Side-chain changes in a nanobody modelled against DNA-3-methyladenine glycosylase I

The surface covered by the binder was made of helices and their adjoining loops, where exposed hydrophobic side chains lay among several acidic ones. It belonged to DNA-3-methyladenine glycosylase I from Pseudomonadota, and the binder was a nanobody (VHH). All structures and outcomes described here were predicted by computation, and none was measured in the laboratory.

Target sequence: MIAFETIESAAIERLGGEAELQAALVRPEPPESLAMIGDDRYLSVMCRRIFRAGLTHRLVDARWPAFEVAFDDFDLARVAALTDDDLKRLATDESLIRHRRKIFAVRDNAQAMQAIVDEFGSFGFWLAEWPEEEIVDLWAELKKRFMQLGGNSGPAFLRMAGKDTFLLTDWVVQALSEWNAYSGKTHTRSAHADIQALFNTWHGQSGLPYCQISQILAFSID

Starting nanobody: EVQLVESGGGVVQPGRSLRLSCAASGFTISEYVMHWVRQAPGKGLEWIGWIARRGFAVYNPSLKSLVTISRDDSTNTLYLQMNSLRAEDTAIYYCARSKSRYRVNNLAYWGKGTLVTVSS

This is the structural model for those sequences.
Amino acid sequence: MIAFETIESAAIERLGGEAELQAALVRPEPPESLAMIGDDRYLSVMCRRIFRAGLTHRLVDARWPAFEVAFDDFDLARVAALTDDDLKRLATDESLIRHRRKIFAVRDNAQAMQAIVDEFGSFGFWLAEWPEEEIVDLWAELKKRFMQLGGNSGPAFLRMAGKDTFLLTDWVVQALSEWNAYSGKTHTRSAHADIQALFNTWHGQSGLPYCQISQILAFSID
Amino acid sequence: EVQLVESGGGVVQPGRSLRLSCAASGFTISEYVMHWVRQAPGKGLEWIGWIARRGFAVYNPSLKSLVTISRDDSTNTLYLQMNSLRAEDTAIYYCARSKSRYRVNNLAYWGKGTLVTVSS
């Protein structure tokens, strides 16, 4: 098992110094901050991630203020109550992104989020309580409960929301192989469990958040 | 049987600090969200904060700089540290447990409370 310090040293060298690495690293939100963020804000971020999939991120972000207005600031109860006729009208709204399936996913995901809120008290609490050492189980839960959060979309949503998670980007997967830490499939539940164990070991060695460990892996290779 | 027993209340001068304890029995304190709530004379209940199962705490924003919630899992005890006490902090202080292990709210089990009087 390669020590994480070796991978980190390679990333530092490639970026030109420790200061350059620190400037590039993202920071996750602490659990107390995650728990205080409202359900409406998480619904907005989740939907924005879903719209970003397969589209230019800058286009989606430029249109997002119109989405906030059209969906009542993503008020969970109001969005969950939208009818099919309401959604048909929104799907033809020129100020939005006219993608019928993703527009319908907004209402359906509000309903799914409402179910979590009904069970746990808040969506932010639900995220904050999920142990990062078991984050791949949260990926699976997001895929199960929500429309269009399979593949890398669930993990990307978590990153956007500030929940600490690693990502399995092409660069991270390549780094795992080049360091001889993991080779093979990266999309199966058993692969996720094996990769989680590697990240848990590196988290224990480094004390770094999982998001930074995956960034450092990506930075460590050409 | 779920029991919660608060202690550490009493008369204290303004500006001083006080630590309240909540001894829990009949359940493992770290398996539940635990709350501190207070009720000033003639007022409704005021939420102070809670500590999550993982050990992070969330506070009423108006009290955040004045209080700290902690627990000692080895003694099954919840704590509330209060600093810079003011006359308006005079209240009965309660600890409470969420209804189930997975829920942040719906406080089902309460202690009898401990009175804190902040007086010159």

Residues were numbered sequentially along each chain, without an antibody numbering scheme. At the start, binder Val33 in CDR1, Trp50 in CDR2 and Val104 in CDR3 gathered around target Phe125. Binder Phe56 and Val58 lay against the helix carrying target Glu32, while binder Arg53, Arg54 and Arg103 made hydrogen bonds across the interface. Each mutant was built from, and compared with, the best design so far, called the template.

The first mutant, Y102R, had higher predicted affinity than the starting design. In CDR3, Tyr102 had rested against target Phe120. Arginine kept that contact and also reached target Glu119, forming a salt bridge, and another bridge appeared between binder Arg53 and target Glu129. Better charge pairing with this acidic surface was a plausible reason, and the mutant became the template.

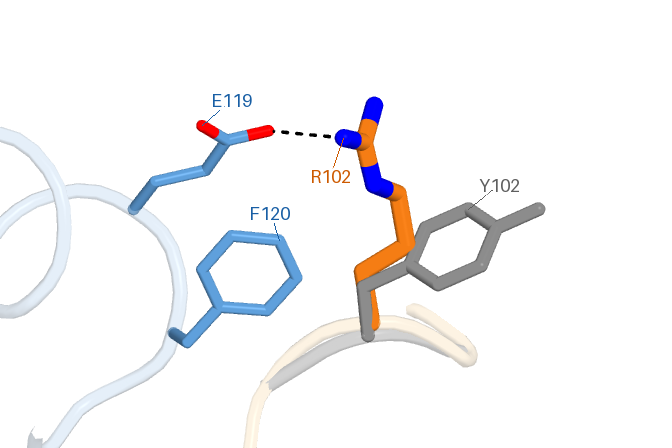
The Y102R change beside target Glu119 and Phe120, with the old side chain in gray, the new one in orange and target residues in blue. Dashes in these pictures mark polar contacts in a single prediction; the text goes by what most predictions agree on, which may be fewer bonds.

With W50P and R103K together, computed binding went down. Binder Trp50 had covered target Ala35 and Phe125, whereas proline only grazed Phe125. Binder Arg103 had hydrogen-bonded to the backbone of target Asp118 and Glu119, but lysine, which keeps the charge without the broad guanidinium group, hardly reached Glu119. CDR2 gained some packing on target Phe125 and Glu129 while losing contact with Glu32 and a backbone hydrogen bond to Glu129. Either change could have been responsible, and neither was kept.

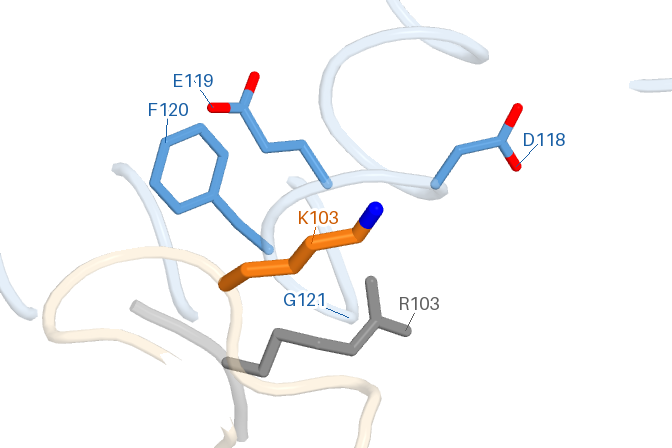
The R103K change with target Asp118, Glu119, Phe120 and Gly121.

Combining F56P with N105R gave a large predicted loss. Binder Phe56 had lain against target Pro31, Glu32 and Ala128, while binder Asn105 had only brushed Gly121. The mutant could not be placed reliably on the target, so its contacts were unknown. Replacing an aromatic ring with a residue that constrains the backbone may have disrupted CDR2, although the new arginine could also have contributed.

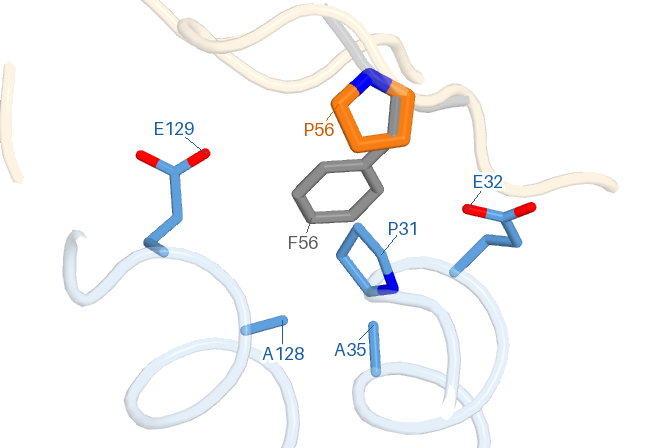
The F56P change, laid onto the template's pose, with target Pro31, Glu32, Ala35, Ala128 and Glu129.

The mutant carrying A57R and R103Y had lower predicted affinity. Binder position 57 made only marginal contact with target Glu32 as either alanine or arginine, so the added charge found no salt bridge. Binder Tyr103 lay against target Glu119, Phe120 and Gly121 but lacked the arginine's hydrogen bonds to the target backbone. This packing, along with a new contact between binder Phe56 and target Glu129, may have been a poor exchange for those bonds.

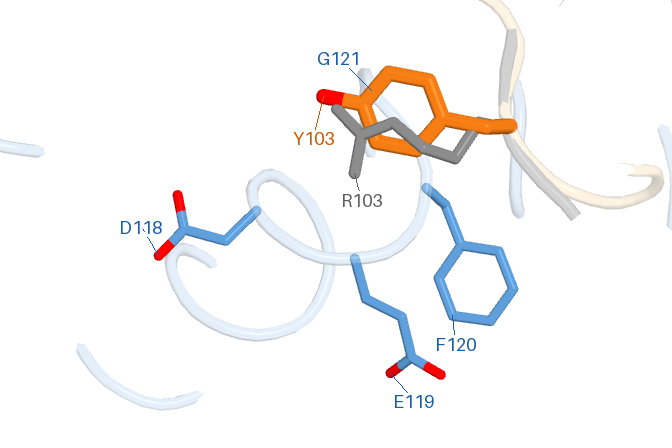
The R103Y change with target Asp118, Glu119, Phe120 and Gly121.

When R103Y was paired with R53F instead, computed binding again went down. The nanobody adopted a different pose. Binder Arg53 had held target Glu129 through a salt bridge and a backbone hydrogen bond, whereas Phe53 lay along target Arg27 to Pro30 and made a backbone hydrogen bond with Glu29. Binder Tyr103 was left just touching target Glu32. Removing both arginines may have left too little to hold the original orientation, and the template was retained.

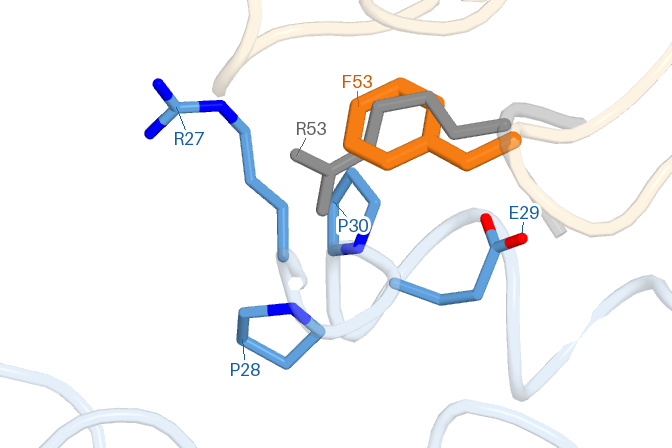
The R53F change, with the template laid onto the new pose, beside target Arg27, Pro28, Glu29 and Pro30.

R101K and R102G together produced a predicted gain. Binder position 101 had no stable contact with the target before or after. Glycine at 102 gave up the salt bridge to target Glu119 and only skimmed Phe120 and Phe125, so the contacts did not explain the result. Glycine may have let CDR3 settle more easily, but its effect was not isolated. Both changes entered the template.

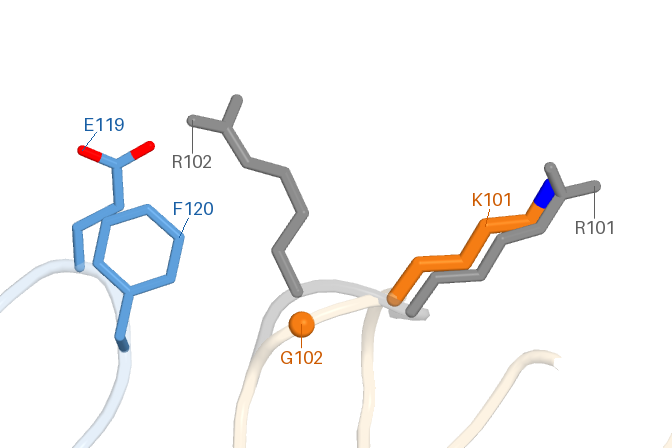
The R102G and R101K changes with target Glu119 and Phe120.

The single change A52Y made predicted affinity much lower. Binder Ala52 had sat just within reach of target Phe125 and Glu129, and no dependable complex emerged with tyrosine. The likeliest inference was that a large ring did not fit in this part of CDR2.

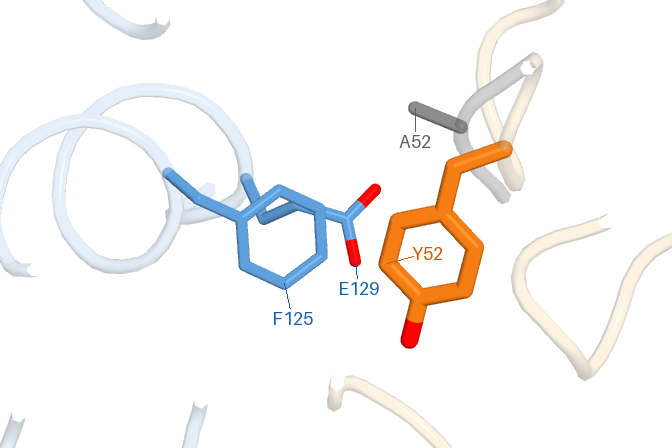
The A52Y change, laid onto the template's pose, with target Phe125 and Glu129.

For V58I with V104F, computed binding fell sharply. Binder Ile58 kept the valine's contacts with target Glu32 and Met36 and added Ala35, which binder Trp50 ceased to touch. Binder Phe104 still met target Gly121 and Phe125, but the main-chain hydrogen bond between Val104 and target Phe120 was gone. The bulkier ring may have pushed the backbones apart, though a cost from Ile58 could not be excluded.

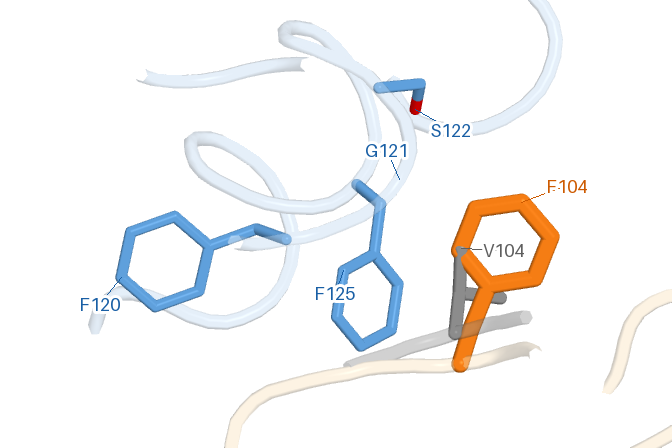
The V104F change with target Phe120, Gly121, Ser122 and Phe125.

G102M and N105L, introduced together, led to a large predicted loss. Binder Gly102 had made only glancing contact with target Phe120 and Phe125, as had binder Asn105 with Gly121. The mutant had no trustworthy pose from which to read a cause. Larger hydrophobic side chains might have altered the shape of CDR3 on either side of its hydrogen-bonding residues.

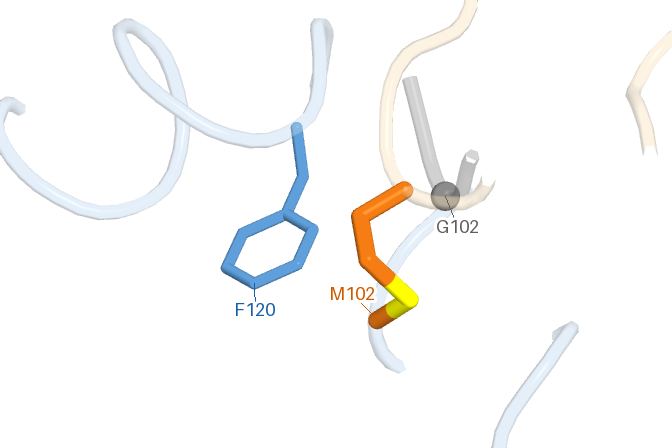
The G102M change with target Phe120.

The pair R54K and R103H gave far lower predicted affinity. Binder Arg54 had hydrogen-bonded to the backbone of target Ala128 and Trp130 and formed a salt bridge with Glu132, despite the nearby positive charge of Lys163. Binder Arg103 had engaged the backbone of target Asp118 and Glu119. No reliable placement was found for the mutant, suggesting that lysine and histidine together could not replace the reach and hydrogen bonding of the arginines.

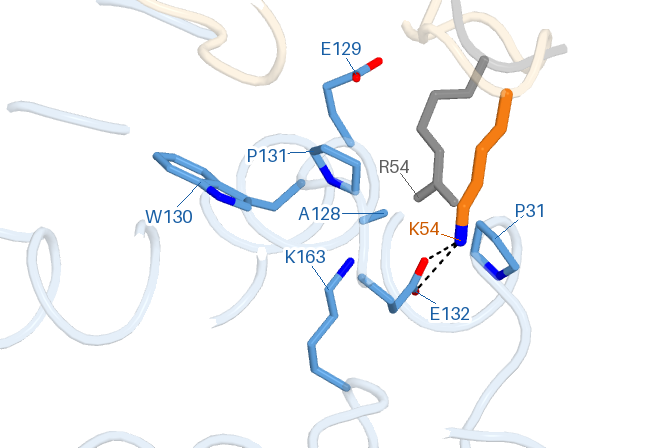
The R54K change with target Pro31, Ala128, Glu129, Trp130, Pro131, Glu132 and Lys163.

With R53G alone, computed binding went down. Glycine preserved the backbone hydrogen bond to target Glu129 but lost the arginine's packing and salt bridge with that residue. As the only change, it pointed to a useful role for the Arg53 side chain, which stayed in the template.

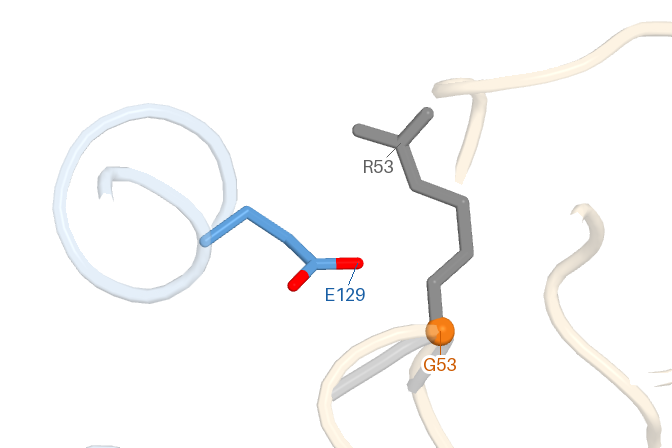
The R53G change with target Glu129.

The mutant combining V33F and W50V had higher predicted affinity. Binder Phe33 kept the contact with target Phe125 and extended to Glu129, while binder Val50 still touched Phe125 but gave up Ala35. Binder Phe56 now reached target Ala35 and Phe125, and binder Val58 also met Phe125. Enlarging one side chain while shrinking the other appeared to let the hydrophobic cluster close more fully around that ring. The pair was carried forward as the new template.

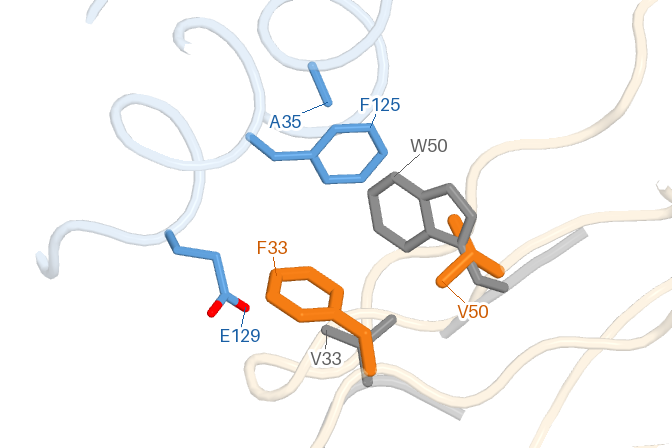
The V33F and W50V changes with target Ala35, Phe125 and Glu129.

F33E together with A52R caused a large predicted loss. Binder Phe33 had rested on target Phe125 and Glu129, and binder Ala52 now sat against Glu129. The mutant could not be positioned with confidence. Glutamate would have brought a negative charge near target Glu129 in place of a hydrophobic ring, and arginine, like tyrosine earlier, may have been too large for position 52.

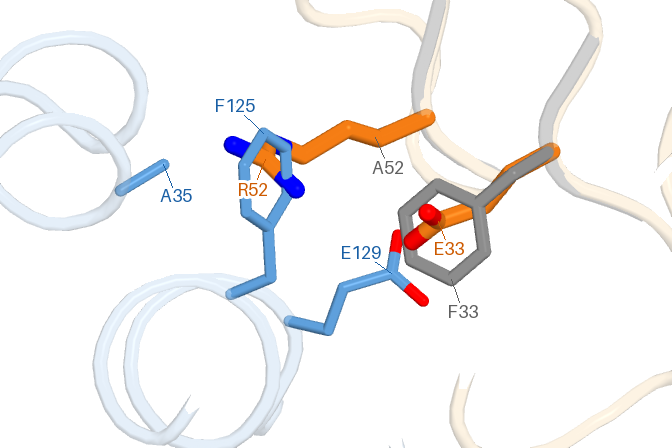
The A52R and F33E changes, laid onto the template's pose, with target Ala35, Phe125 and Glu129.

With F33M and F56P, computed binding dropped steeply. Both changes removed aromatic rings that had touched target Phe125 and Glu129, and binder Phe56 had also spanned target Pro31, Glu32, Ala35 and Ala128. No credible pose was obtained. The result resembled that of the earlier F56P mutant, although this change was never tested alone.

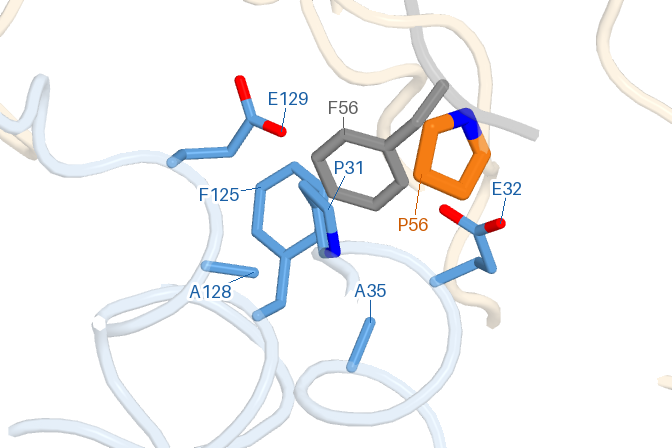
The F56P change with target Pro31, Glu32, Ala35, Phe125, Ala128 and Glu129.

The best design overall carried V33F, W50V, R101K and Y102G relative to the start. Its predicted affinity was much higher, and its interface was modelled with confidence.

Final nanobody: EVQLVESGGGVVQPGRSLRLSCAASGFTISEYFMHWVRQAPGKGLEWIGVIARRGFAVYNPSLKSLVTISRDDSTNTLYLQMNSLRAEDTAIYYCARSKSKGRVNNLAYWGKGTLVTVSS

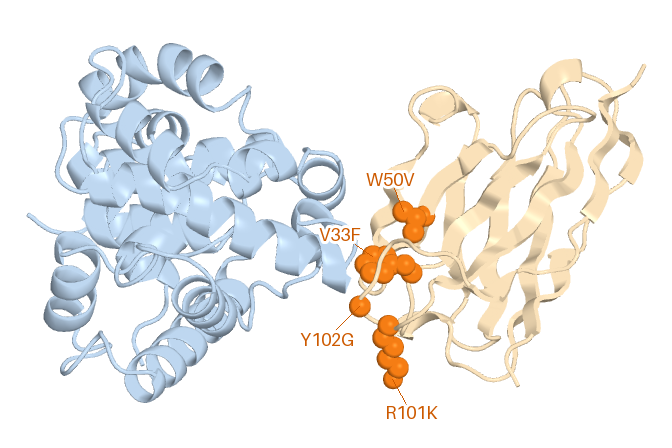
The whole final complex, with the target in pale blue, the binder in pale orange and the side chains that differ from the start as orange spheres.

Overall, the predictions favored a closely fitted hydrophobic cluster around target Phe125, with aromatic rings at binder positions 33 and 56, valines at 50, 58 and 104, and a small residue at 52. Around it they favored arginines at binder position 53 for target Glu129, at 54 for Glu132 and the nearby backbone, and at 103 for the backbone of Asp118 and Glu119. The preferred CDR3 kept the main-chain bond from Val104 to target Phe120 and, with Lys101 and Gly102, needed no salt bridge to Glu119. Single changes argued against bulk at 52 and against stripping the side chain from 53. Paired changes argued, less specifically, against proline at 50 or 56, an acid at 33, a large ring at 104, larger residues at 105 and replacement of Arg54 or Arg103, even by lysine.